A minibinder for an AlpA family transcriptional regulator

The starting design is a 68-residue minibinder with three helices, modelled against an AlpA family transcriptional regulator from Azonexus. Its first and third helices make most of the contact. All structures and binding effects described here are computed, and none is measured.

Target sequence: MVNKEKVLAEEEKLVARQRAEARRAIVHQLLEQFSRLPNEAHVRLPVVMALYACSAATVWRNVKTGAVPVPRKFGSRVTAWNVGELRASLAA

Starting design: QSEPREYTEADRAIDRIVEEAMDRAIDRVTREMRERGLPITPAPIVEFEGEDEIDEANRRAQEIADAQ

Structure prediction before any mutation:
Amino acid sequence: MVNKEKVLAEEEKLVARQRAEARRAIVHQLLEQFSRLPNEAHVRLPVVMALYACSAATVWRNVKTGAVPVPRKFGSRVTAWNVGELRASLAA
Amino acid sequence: QSEPREYTEADRAIDRIVEEAMDRAIDRVTREMRERGLPITPAPIVEFEGEDEIDEANRRAQEIADAQ
Repeated sequence: MVNKEKVLAEEEKLVARQRAEARRAIVHQLLEQFSRLPNEAHVRLPVVMALYACSAATVWRNVKTGAVPVPRKFGSRVTAWNVGELRASLAA
Repeated sequence: QSEPREYTEADRAIDRIVEEAMDRAIDRVTREMRERGLPITPAPIVEFEGEDEIDEANRRAQEIADAQ
């Protein structure tokens, strides 16, 4: 049996690992950037998911219960959360 | 959160839509950064290159959540 199939499988595992590492790095950058934003700024859903360490479904459920602040809509397409409100919610 | 909650089929749909959009956006940003050698830049709204896809995914997720 030629080892080419094993080499390809190991390459696929490496690519998957690199993707997971990239996602973790980007999430950490978003959190780091969040710490530097003024209270007047707004952030989108991926940052909120990272801040509360929860899924999108959980974010939306928590908006309904009041555990996460209600987001603001910018025009018809963009939904974003106020940074100051998020900070106040997380400190509570 | 004071209430325990089942993970419903609506929850699965919401998470699938958002996770797929995030994965696509992350893959695209990661590829562009490698090709350009540039860091992710700060902004008043934290910018993802796939913002249109994230916004659409979030809109659809909100519609599902509102229907519950």

On helix 1, the binder's E19, D23 and D27 form salt bridges with target R19 or R23, while binder V18 rests against target L45 and A56. Helix 3 runs from target R44 past L45 to W60 and K64. Mutations always refer to the binder, and each design is made from the current lead, the best so far.

With I40Y included, the binder is predicted to underperform the starting design. In a binder loop, I40 lies against target I26 and Q29. The tyrosine variant cannot be placed reliably, so a poor fit for the larger ring is only a guess.

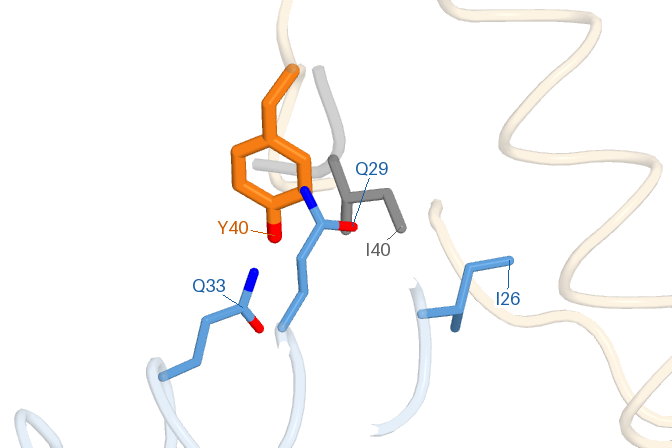
I40Y laid onto the earlier pose near target I26, Q29 and Q33, with the old side chain gray, the new one orange and target residues blue. Dashes in these pictures mark polar contacts in a single prediction; the text counts only contacts that most of the models share.

The interaction made by the R5E and E51Y variant gains greatly in predicted strength, and this design becomes the current lead. Binder R5 sits against target R61, positive beside positive, whereas E5 makes no lasting contact. On helix 3, Y51 gives up a salt bridge with target R44 but lies against both R44 and P46. Relief of repulsion and broader packing could each contribute.

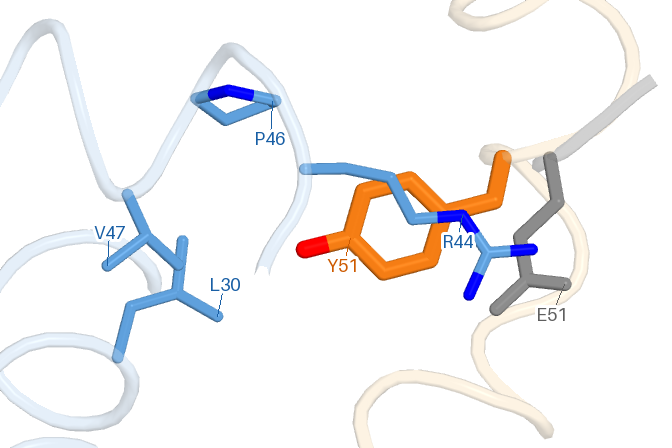
E51Y with target L30, R44, P46 and V47.

After V18D and Q62N, the modelled interface is far less stable, and no dependable pose emerges. In the current lead, V18 touches target L45 and A56, while Q62 meets target W60 and hydrogen-bonds to target K73. Burying a charge may be costly, and the shorter asparagine may not reach the lysine.

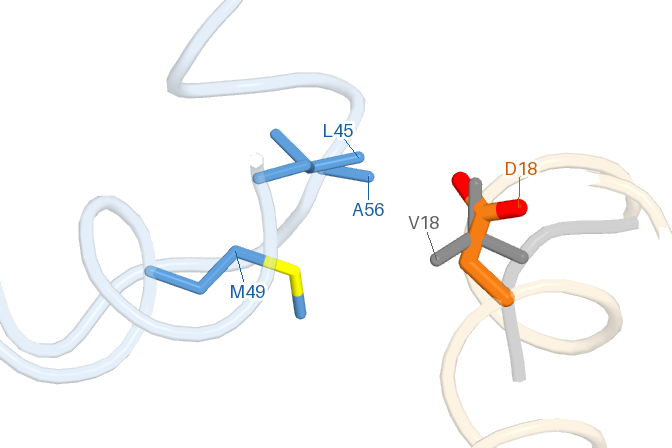
V18D laid onto the earlier pose near target L45, M49 and A56.

The D11E variant is predicted to bind much less tightly than the current lead. On helix 1, D11 touches target A57 and forms a salt bridge with target R61. Glutamate keeps the charge, yet the binder's placement becomes uncertain, suggesting that side-chain length matters here.

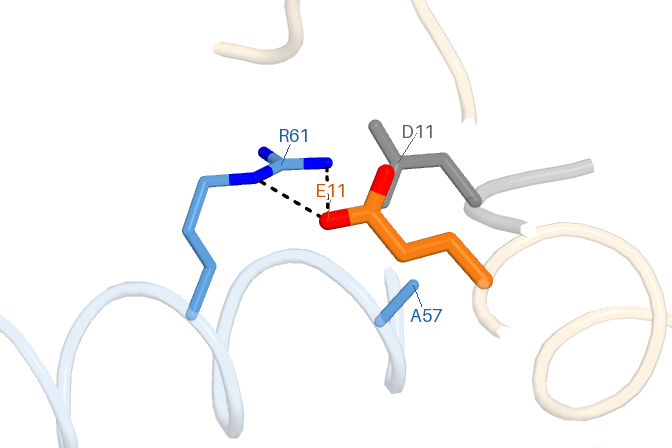
D11E with target A57 and R61.

With E19L and Y51V, predicted affinity falls sharply. L19 loses the salt bridge to target R23 and only grazes it, and V51 scarcely reaches target R44. The binder shifts, losing the contact of its P42 with target Q29 and the hydrogen bond from its N58 to target W60. Either loosened arginine contact could be responsible.

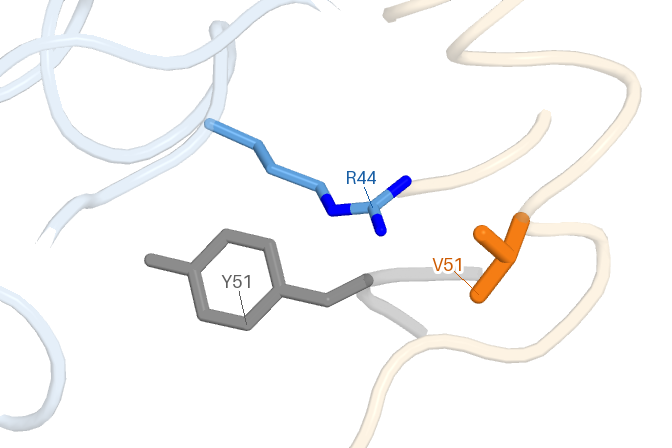
Y51V near target R44, with the old binder laid onto the new pose.

As long as it carries I26V and N58I, the binder is expected to fall far behind the current lead. On helix 1, V26 still touches target R23 and adds target R19. On helix 3, I58 stays against target L45 and W60 but cannot make asparagine's hydrogen bond to W60. The pose shifts, and binder M22 and P42 leave target M49 and Q29, respectively. These losses may outweigh the new contacts.

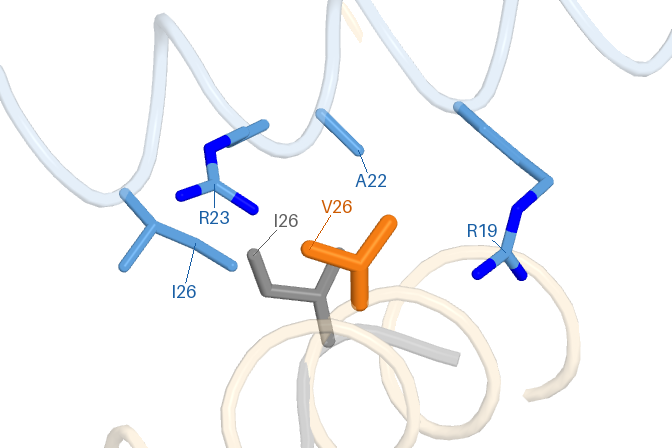
I26V with target R19, A22, R23 and I26.

The interaction made by the I45W and N58Y variant loses much of its predicted strength. On helix 2, position 45 trades target Q33 for target I26. Y58 keeps target L45 and W60 as neighbours but lacks the hydrogen bond. Binder V18 also parts from target L45, and binder A65 from target W60, so the larger rings may disturb packing elsewhere.

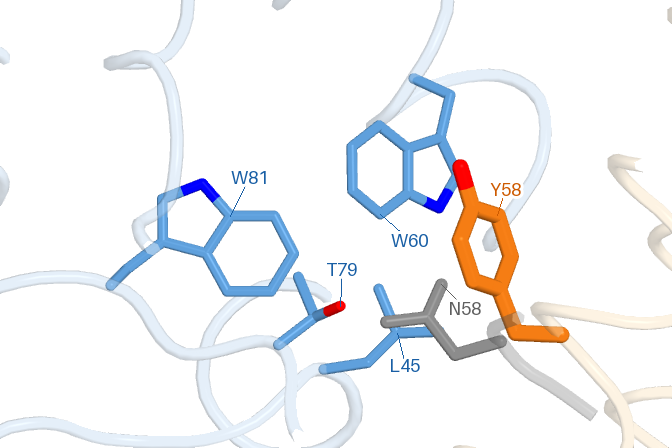
N58Y with target L45, W60, T79 and W81.

After E5Y, the interface is predicted to be far less stable. Loop residue E5 has no steady partner on the target and the variant has no reliable pose, so contacts do not explain this result.

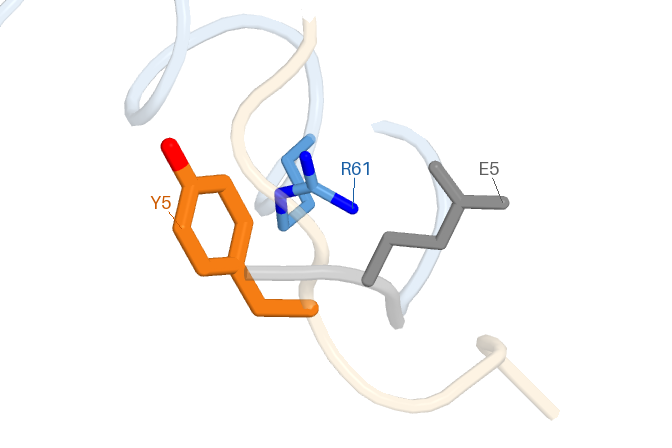
E5Y laid onto the earlier pose near target R61.

The I40G and A43E variant is predicted to bind far less tightly, and its position on the target is uncertain. In the current lead, I40 touches target A22, while A43 on helix 2 has no consistent contact. Glycine removes a packing side chain and may loosen the loop, though the added charge could also matter.

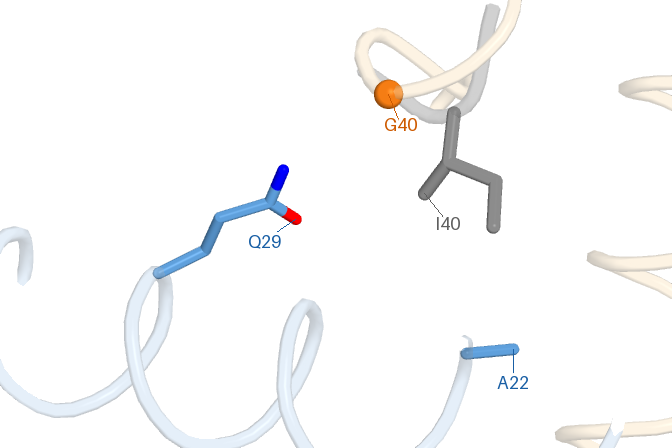
I40G laid onto the earlier pose near target A22 and Q29.

With Y51Q, computed affinity decreases. Glutamine still lies along target R44 but loses tyrosine's contact with target P46. Because this mutation comes alone, it suggests that a broad ring suits the site better than a flexible amide.

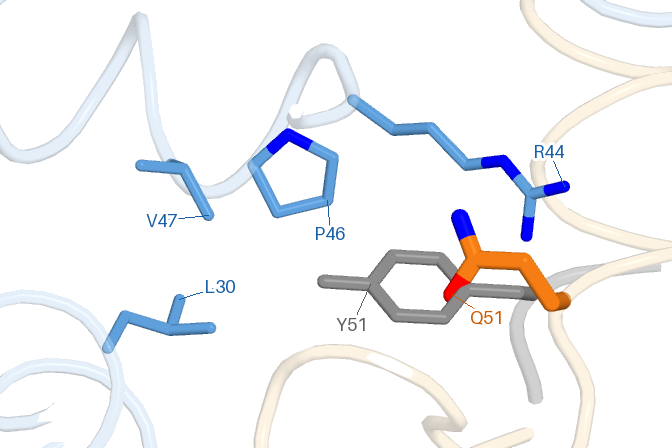
Y51Q with target L30, R44, P46 and V47.

With D55E and N58I included, the binder is predicted to trail the current lead by a wide margin. On helix 3, E55 preserves the salt bridge to target R44, but I58 retains only target L45 and loses W60. Binder M22, R34 and P42 also lose contacts. Both the longer acid and the missing polar group at 58 are possible causes.

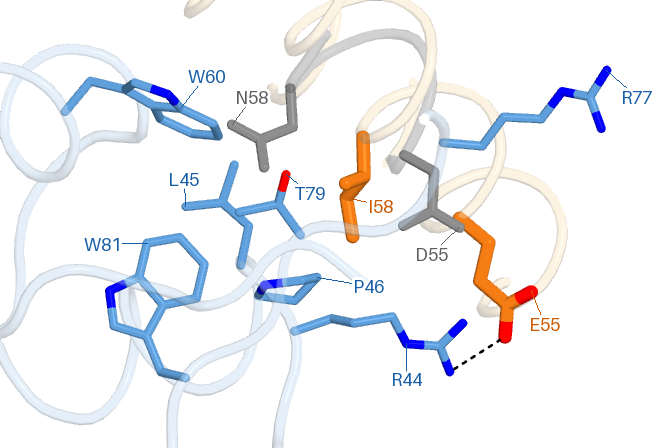
N58I and D55E with nearby target residues, including R44, L45, W60 and T79.

The interaction made by the I14R and A65Y variant is computed to be much weaker, with no trustworthy pose. In the current lead, I14 on helix 1 covers target A56 and A57. A65 on helix 3 touches target W60 and makes a backbone hydrogen bond to target K64. A long, charged arginine may suit the small alanine patch poorly, or the rigid tyrosine may not fit.

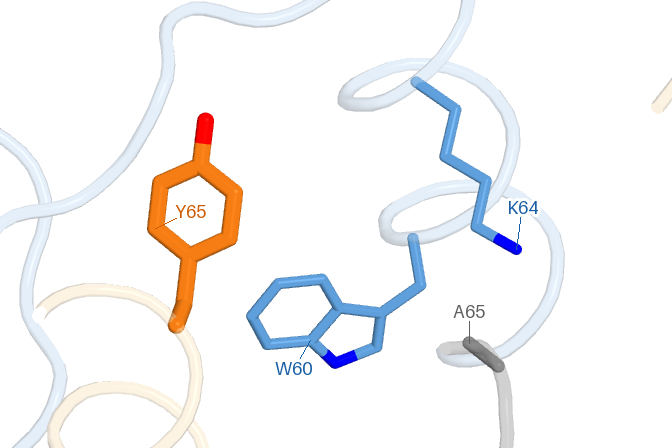
A65Y laid onto the earlier pose near target W60 and K64.

After V18I, the modelled interface is far less stable. Isoleucine adds just one carbon to the valine that sits against target L45 and A56, yet the binder can no longer be placed with confidence. Together with the design containing V18D, this suggests a nonpolar site with little spare room.

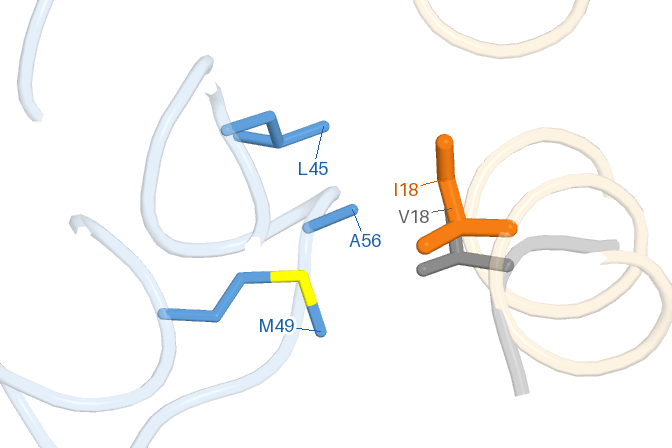
V18I with target L45, M49 and A56.

The P44S variant is predicted to bind more tightly, and it becomes the current lead, keeping R5E and E51Y. On helix 2, P44 only brushes target Q33, and S44 has no steady partner. Elsewhere, binder A43 gains target Q29, binder V46 gains target I26, and binder M22 trades target M49 for P46. Binder Y51 loses target P46, and binder R34 its hydrogen bond to target Q18. The benefit seems indirect, perhaps because removing proline lets the helix settle differently.

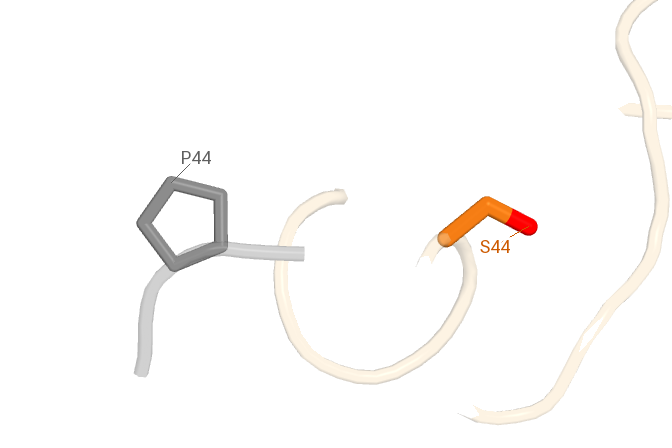
P44S with the old binder laid onto the new pose and no target residue close enough to draw.

With D23E and D55E, predicted affinity drops steeply. Binder D23 touches target R19 and forms a salt bridge with target R23, whereas E23 hardly meets either. E55 keeps its salt bridge to target R44, but helix 2 loses contacts with target A25, I26 and Q29. The broken bridge is a plausible cause, although D55E is never tested alone.

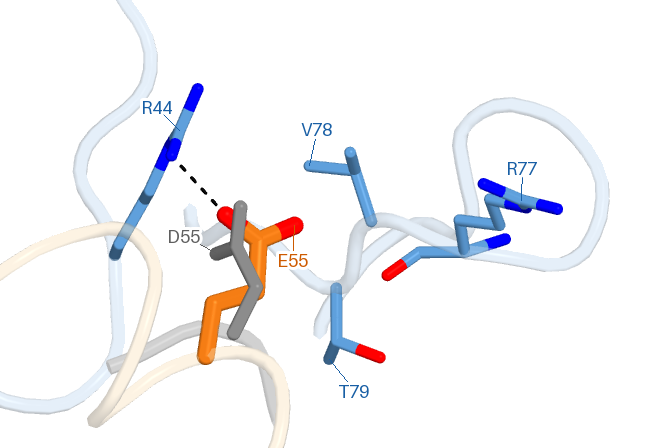
D55E with target R44, R77, V78 and T79.

With N58T and A65M included, the binder is expected to outbind the current lead, and both mutations are kept. In that lead, N58 touches target L45 and hydrogen-bonds to target T79. T58 instead nestles against target L45, W60 and T79, so a hydrogen bond here appears dispensable. M65 keeps alanine's contact with target W60 and backbone bond to target K64, and adds packing against target A57, R61 and K64. Broader packing probably helps, but neither mutation can take the credit alone.

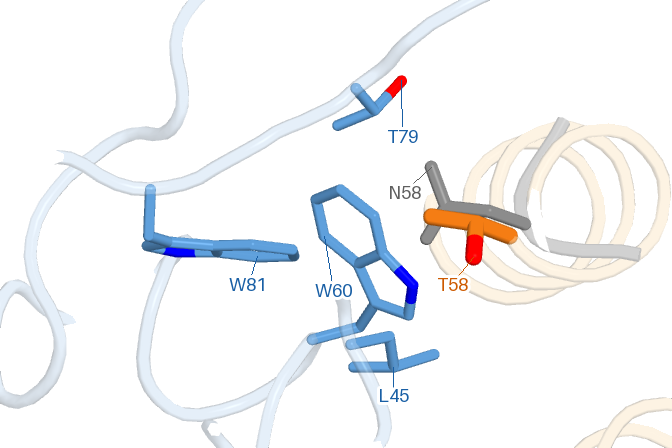
N58T with target L45, W60, T79 and W81.

This last design is the best overall. It carries R5E, P44S, E51Y, N58T and A65M, has a confidently modelled interface, and is predicted to bind far better than the start.

Final design: QSEPEEYTEADRAIDRIVEEAMDRAIDRVTREMRERGLPITPASIVEFEGYDEIDEATRRAQEIMDAQ

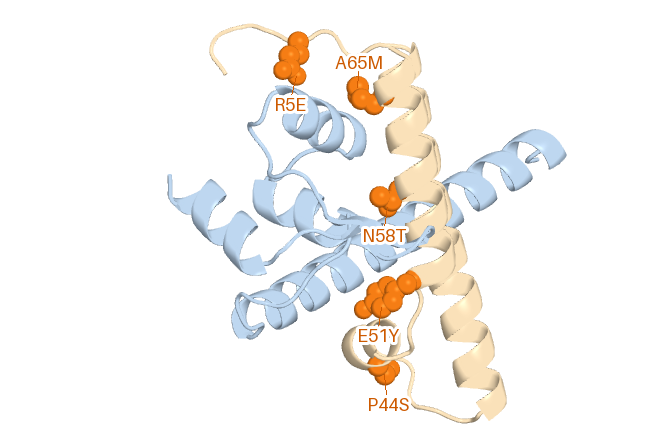
The final complex, with the target pale blue, the binder pale orange and side chains that differ from the start as orange spheres.

Against this target, the predictions favor acids facing the arginines: binder D11 at target R61, E19 and D23 at target R23, D27 at target R19, and D55 at target R44. Between these they favor close nonpolar packing, with binder I14 and V18 covering target L45, A56 and A57. Binder D15 hydrogen-bonds to target S55 and the adjoining backbone, though it, like D27, is never varied.

On helix 3, the predictions favor tyrosine at 51 against target R44, and a compact threonine at 58 paired with a flexible methionine at 65 around target W60. At the margins, they prefer glutamate at binder position 5, isoleucine at 40 and serine at 44. They disfavor lengthening binder D11 or enlarging V18. On the less direct evidence of paired mutations, they also disfavor longer acids at 23 and 55, charges at 14 and 18, and isoleucine or tyrosine at 58.